# Editing a helical minibinder against a bacterial YtxH domain-containing protein

Target, a YtxH domain-containing protein: MAKKLSELLADLTAKAKQLEDKFQTSKNDSKEQLQQWQNSAKENVAETKAAFDAKKDSLENEVKSHWDNVKSNWDNGVSKVKADFREAKYNLKAADAEMSAEWAEDDAEMSVYFALDAISDAQEAVIEAVKARAEANSYKSLK

Starting binder, 68 residues: SSSRSEEIEEQIREALDPLIDTFDRIIEEADEEDEVYRRGAADARDPIQDLKDLLIEVVREAEEAEEQ

Modelled complex:
Amino acid sequence: MAKKLSELLADLTAKAKQLEDKFQTSKNDSKEQLQQWQNSAKENVAETKAAFDAKKDSLENEVKSHWDNVKSNWDNGVSKVKADFREAKYNLKAADAEMSAEWAEDDAEMSVYFALDAISDAQEAVIEAVKARAEANSYKSLK
Amino acid sequence: SSSRSEEIEEQIREALDPLIDTFDRIIEEADEEDEVYRRGAADARDPIQDLKDLLIEVVREAEEAEEQ
Repeated sequence: MAKKLSELLADLTAKAKQLEDKFQTSKNDSKEQLQQWQNSAKENVAETKAAFDAKKDSLENEVKSHWDNVKSNWDNGVSKVKADFREAKYNLKAADAEMSAEWAEDDAEMSVYFALDAISDAQEAVIEAVKARAEANSYKSLK
Repeated sequence: SSSRSEEIEEQIREALDPLIDTFDRIIEEADEEDEVYRRGAADARDPIQDLKDLLIEVVREAEEAEEQ
């Protein structure tokens, strides 16, 4: 049986909390600890991407195509995600009379799988910010 | 019927708002010597806010579809 939506939301909460905690403590991390965190983040991205793809590939082609577009736009830039999601939403509304309740549940589950993958991507952005600060501090000590 | 959607929306906020708030605090409190850190926090914060807004919209659309 697939995970329930409530279990997926609990996973999202745990992942977001771990990122928050790690970010707050990263100020004291060495270069080696930051690199280890980056390696772990890349593994997390691979895991969450695989889970997103597996769920997406289990869905009907129309729903799959919508989520392919959402993911592609997220990977290219987050500001475009809202615009393309609105367009996908309009297309779903145009087909509302024939949409099944199964599609709506699939979209909710897909949104949480997407969020888990997106949090993994955001973790990499957070690590880049921390590494940039560490580089700036290194220049100060070289003077 | 909207009770389930409201619970899921609240769970999304509880998951993401603390992280967004932490980034916002860093952005507001960083001094000029920490500009690289502040910019990095802003670059991470904005996508997560967009993600939160997207998730809430998807959950609301799923509720509307189930009511039909």

The site is mostly helical and mixes nonpolar side chains with charged ones. The binder has two helices joined by a loop and begins without a reliably modelled pose. Nothing was tested at the bench, so all structures and changes in binding are computed. Edits always name binder residues, and each variant is compared with the parent, the best design so far.

## Helix 1 and the C-terminal end

What does A15N, a polar amide in helix 1, do?

Prediction: Affinity is lower. Neither design settles into a dependable pose, so contacts cannot explain why.

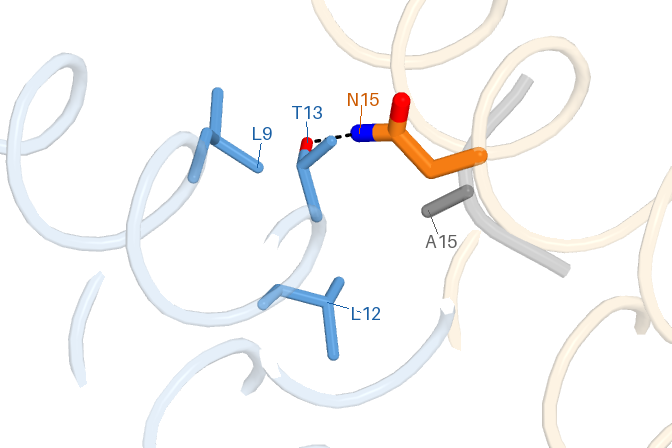
A15N near target L9, L12 and T13, with the old side chain gray, the new one orange and target residues blue. Dashes in these pictures mark polar contacts in a single prediction; the text goes by what most predictions agree on, which may be fewer bonds.

How do R4M and L19I fare together in helix 1?

Prediction: The pair lowers affinity. One edit removes a charge and the other moves a side-chain branch, but their effects cannot be separated, and the pose remains uncertain.

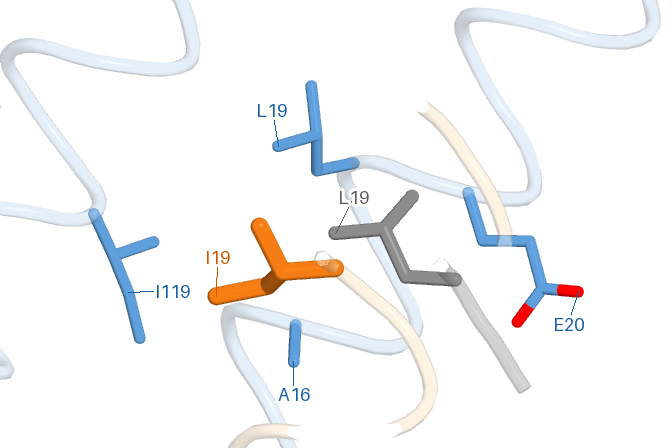
Binder L19I beside target A16, L19, E20 and I119.

What follows from Q68R at the binder's tip?

Prediction: Affinity is about the same. The added positive charge leaves the placement unresolved.

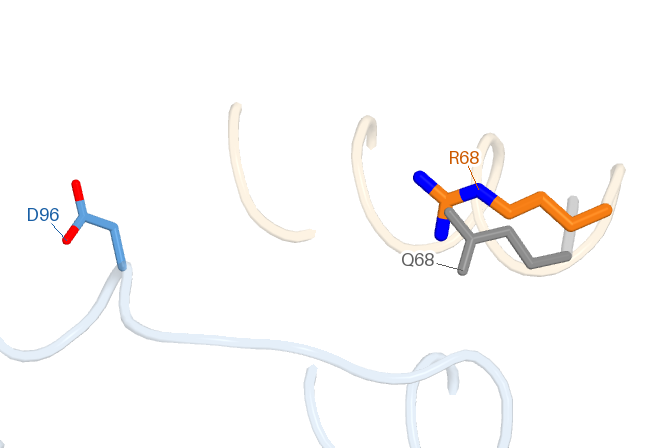
Q68R with target D96.

And A62K, late in helix 2?

Prediction: Affinity is much higher, and this variant becomes the parent. A credible pose appears, with binder K62 against target L5, A104 and E105. Lysine's long stem probably reaches surface that alanine cannot, and its charge may suit the nearby glutamate.

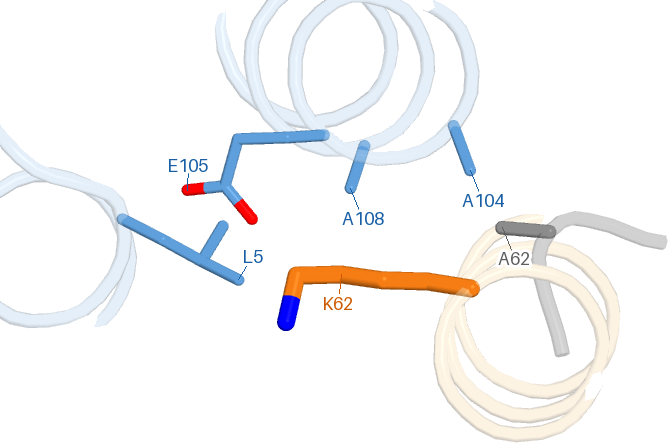
A62K among target L5, A104, E105 and A108.

## Helix 1 and the connecting loop

What happens with T22L in helix 1?

Prediction: Affinity falls sharply. Binder T22 hydrogen-bonds to target E20 and Q24, whereas the variant has no reliable pose. Leucine lacks a hydroxyl, which suggests that these polar links help position the helix.

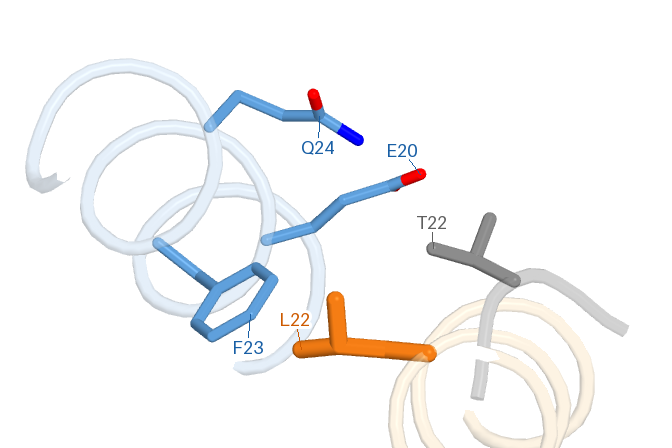
T22L beside target E20, F23 and Q24.

How does the loop respond to D34W?

Prediction: The variant has far lower affinity. Binder D34 forms a salt bridge with target R133, which bulky, neutral tryptophan cannot make. That loss may be why the pose becomes uncertain.

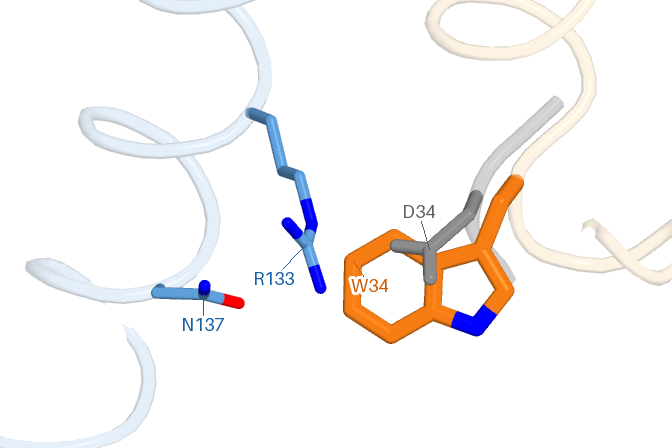
D34W near target R133 and N137, with the variant laid onto the earlier design's pose.

What does the aromatic edit I12F do in helix 1?

Prediction: Affinity is again much lower. Binder I12 rests against target L9, and phenylalanine leaves no trustworthy placement. Both are hydrophobic, so the ring's size or shape is the likelier problem.

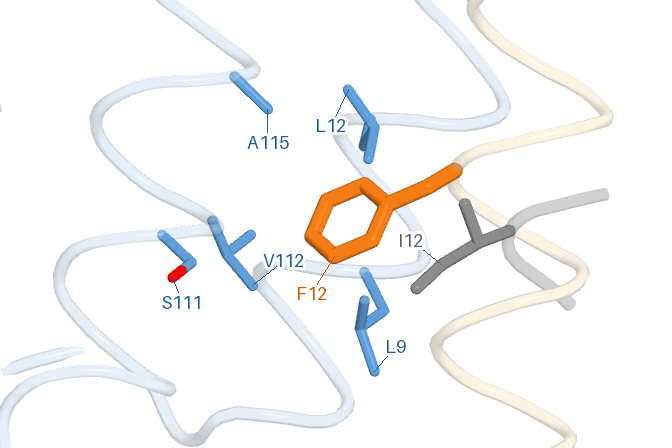
I12F among target L9, L12, S111, V112 and A115.

What about shortening a helix 1 side chain with I26A?

Prediction: Affinity rises greatly, and the edit is kept. Binder A26 touches target F23, as isoleucine did. Elsewhere, binder T22 gains contact with target F23, binder F23 with target L19, and binder L54 with target V81. The smaller side chain may let the helices settle more snugly.

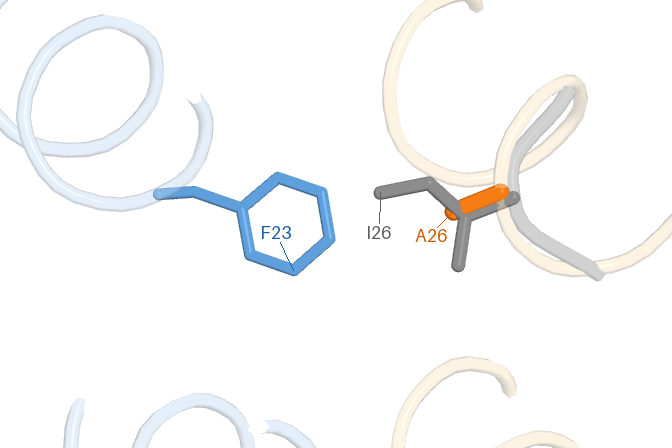
I26A beside target F23, with the old binder laid onto the new pose.

## The first half of helix 2

What is the effect of Y37D?

Prediction: Affinity is far lower. Binder Y37 covers target F23, A129, V130 and R133. Aspartate keeps only R133, now through a salt bridge, and binder E33 loses its bridge to target K140. The new charge pair apparently cannot replace the ring's broad packing.

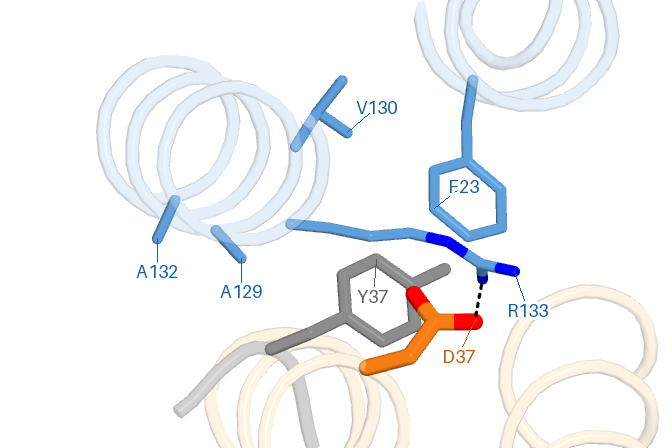
Y37D among target F23, A129, V130, A132 and R133.

What do A41I and P47I do together?

Prediction: Affinity is higher, and both edits join the parent. Binder A41 only grazes target A129, while I41 packs against target F23, V126 and A129. Binder I47 keeps proline's contact with target W74 and trades V78 for D121 and A122. Binder L54 shifts from target V81 to W67. Fuller nonpolar packing and removal of a helix-disrupting proline are both plausible causes, but neither edit is tested alone.

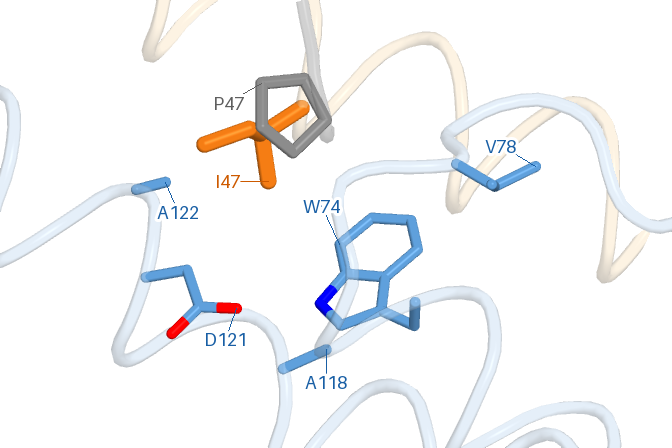
P47I among target W74, V78, A118, D121 and A122.

## Along helix 2 and its flanking loops

How does the pair L55M and E64Q compare?

Prediction: Affinity hardly moves, so the parent stays. Binder M55 keeps leucine's contacts with target S111, V112 and A115 and adds L12. Binder Q64 only brushes target K93, where glutamate forms a salt bridge. The effects could be small or could cancel.

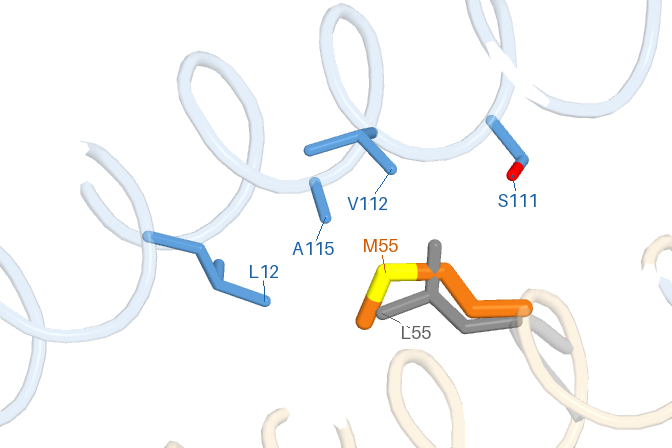
L55M among target L12, S111, V112 and A115.

What changes with K62R?

Prediction: Affinity is essentially level. In the current parent, binder K62 lies against target A104 and E105 and forms a salt bridge with E105. Arginine does the same, so either long, positive side chain seems suitable.

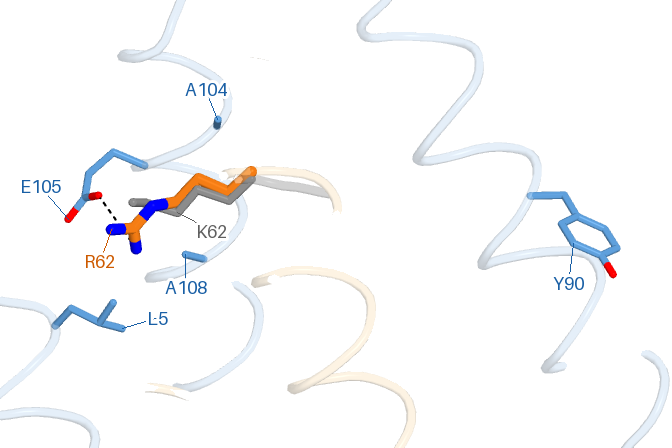
K62R with target L5, Y90, A104, E105 and A108.

What does reversing a charge with E61K do?

Prediction: There is little change in affinity. Neither side chain holds a lasting contact with the target, which probably explains the tolerance.

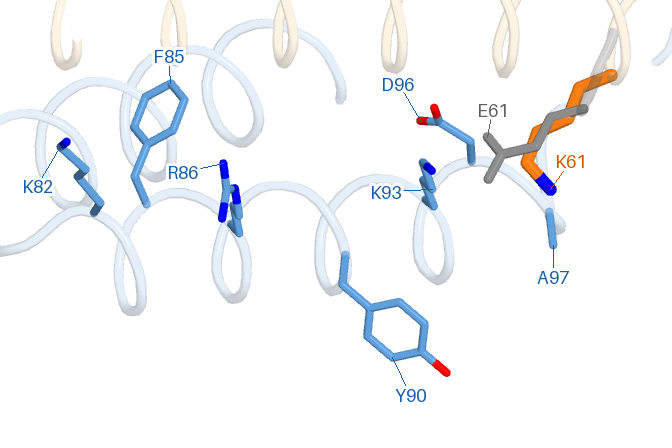
E61K with target K82, F85, R86, Y90, K93, D96 and A97.

How does the shorter side chain of L54V fare?

Prediction: Affinity is similar. Binder L54 meets target W67 and F114, while valine meets F85 and R86 instead. One set of packing partners may compensate for the other.

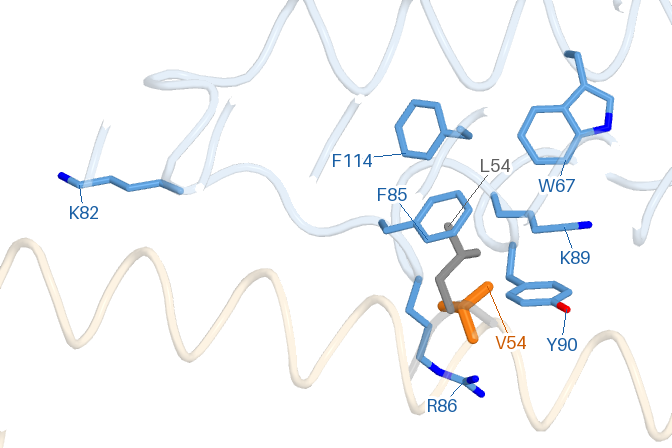
L54V with target W67, K82, F85, R86, K89, Y90 and F114.

What comes of combining Y37W and A65T?

Prediction: The pair leaves affinity about where it was. Binder W37 retains target F23, A129 and R133 but gives up V130 and the hydrogen bond to R133. Binder T65 packs against target A104, where alanine only skims S100, A101 and A104. Set beside Y37D, this suggests that an aromatic face matters at position 37, although the second edit could mask a cost.

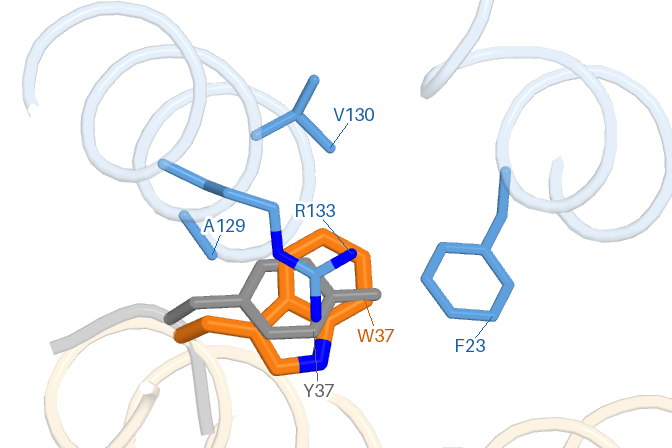
Y37W among target F23, A129, V130 and R133.

What does the larger side chain of L51W do?

Prediction: It lowers affinity. Binder L51 nestles among target W74, F114, A115, A118 and I119, and tryptophan exchanges I119 for V81. Binder I47 trades target D121 for A118 and binder I48 gains target I119, but binder L54 loses target W67 and F114. The large ring seems to disturb a fit that suits leucine.

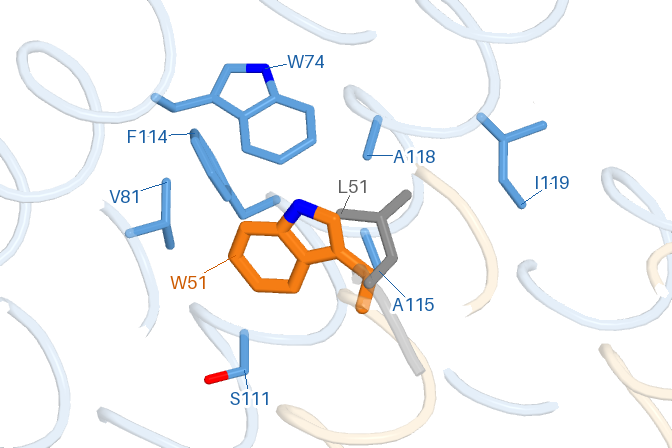
L51W among target W74, V81, S111, F114, A115, A118 and I119.

What about tyrosines in the loop and at the tip, E33Y and Q68Y?

Prediction: Affinity shows no clear shift. Binder E33's salt bridge with target K140 gives way to a glancing contact. Binder Y68 brushes target K93 and A97, where glutamine brushes only A97. Neither ring appears to find much surface to cover.

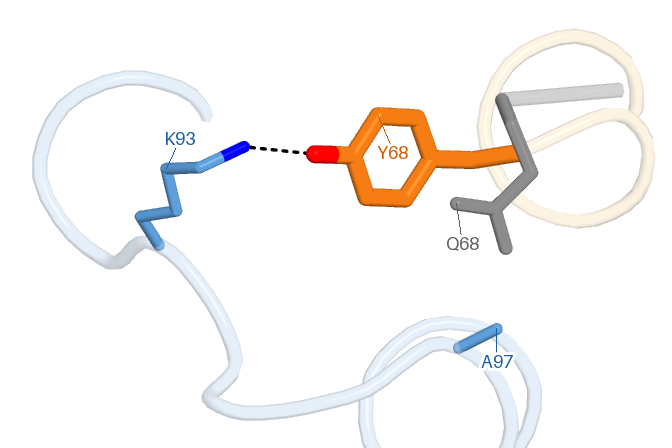
Q68Y near target K93 and A97.

What does removing a charge with D50N do in helix 2?

Prediction: Affinity stays much the same. Binder D50 lightly touches target W74 and K80, while asparagine packs against W74. The charge seems to contribute little.

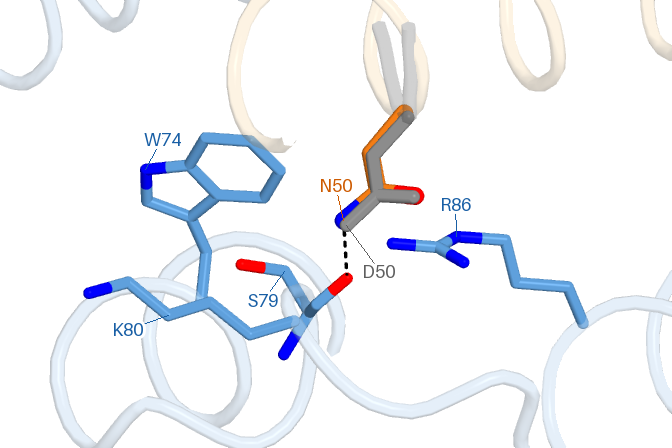
D50N with target W74, S79, K80 and R86.

## What this target wants from a binder

The best design carries I26A, A41I, P47I and A62K. Its interface is modelled with confidence, and its predicted affinity is far higher than the starting binder's.

Final binder: SSSRSEEIEEQIREALDPLIDTFDRAIEEADEEDEVYRRGIADARDIIQDLKDLLIEVVREKEEAEEQ

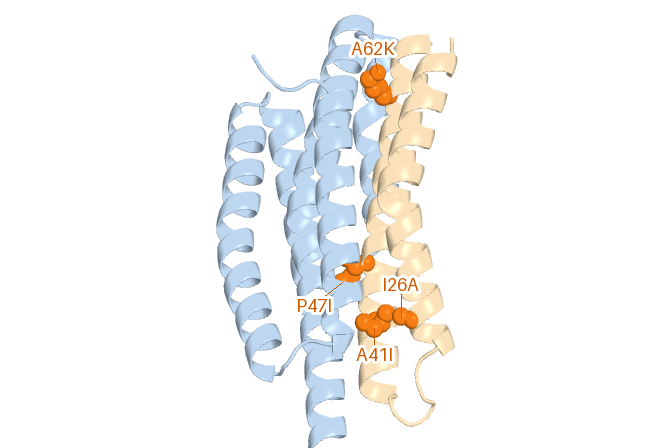
The final complex, with the target pale blue, the binder pale orange and side chains that differ from the start as orange spheres.

The predictions favor a nonpolar stripe along binder helix 2. It begins with an aromatic at 37, facing target F23, A129 and R133. It continues through isoleucines at 41 and 47, supported only as a pair, to leucine at 51 against target W74 and F114. Positions 54 and 55 extend it and appear more tolerant of other nonpolar side chains.

On binder helix 1, they favor a small residue at 26 beside target F23, and threonine at 22 to hydrogen-bond with target E20. Near the far end of helix 2, position 62 suits lysine or arginine opposite target E105. The charges at binder positions 50 and 61 seem to matter little.

The models argue against tryptophan at binder position 51, aspartate at 37 and leucine at 22. I12F and D34W are also best avoided, although both were tried on an earlier parent and neither position is among the final modelled contacts. A15N and the R4M and L19I pair lower predicted affinity too, but without a dependable pose to show why.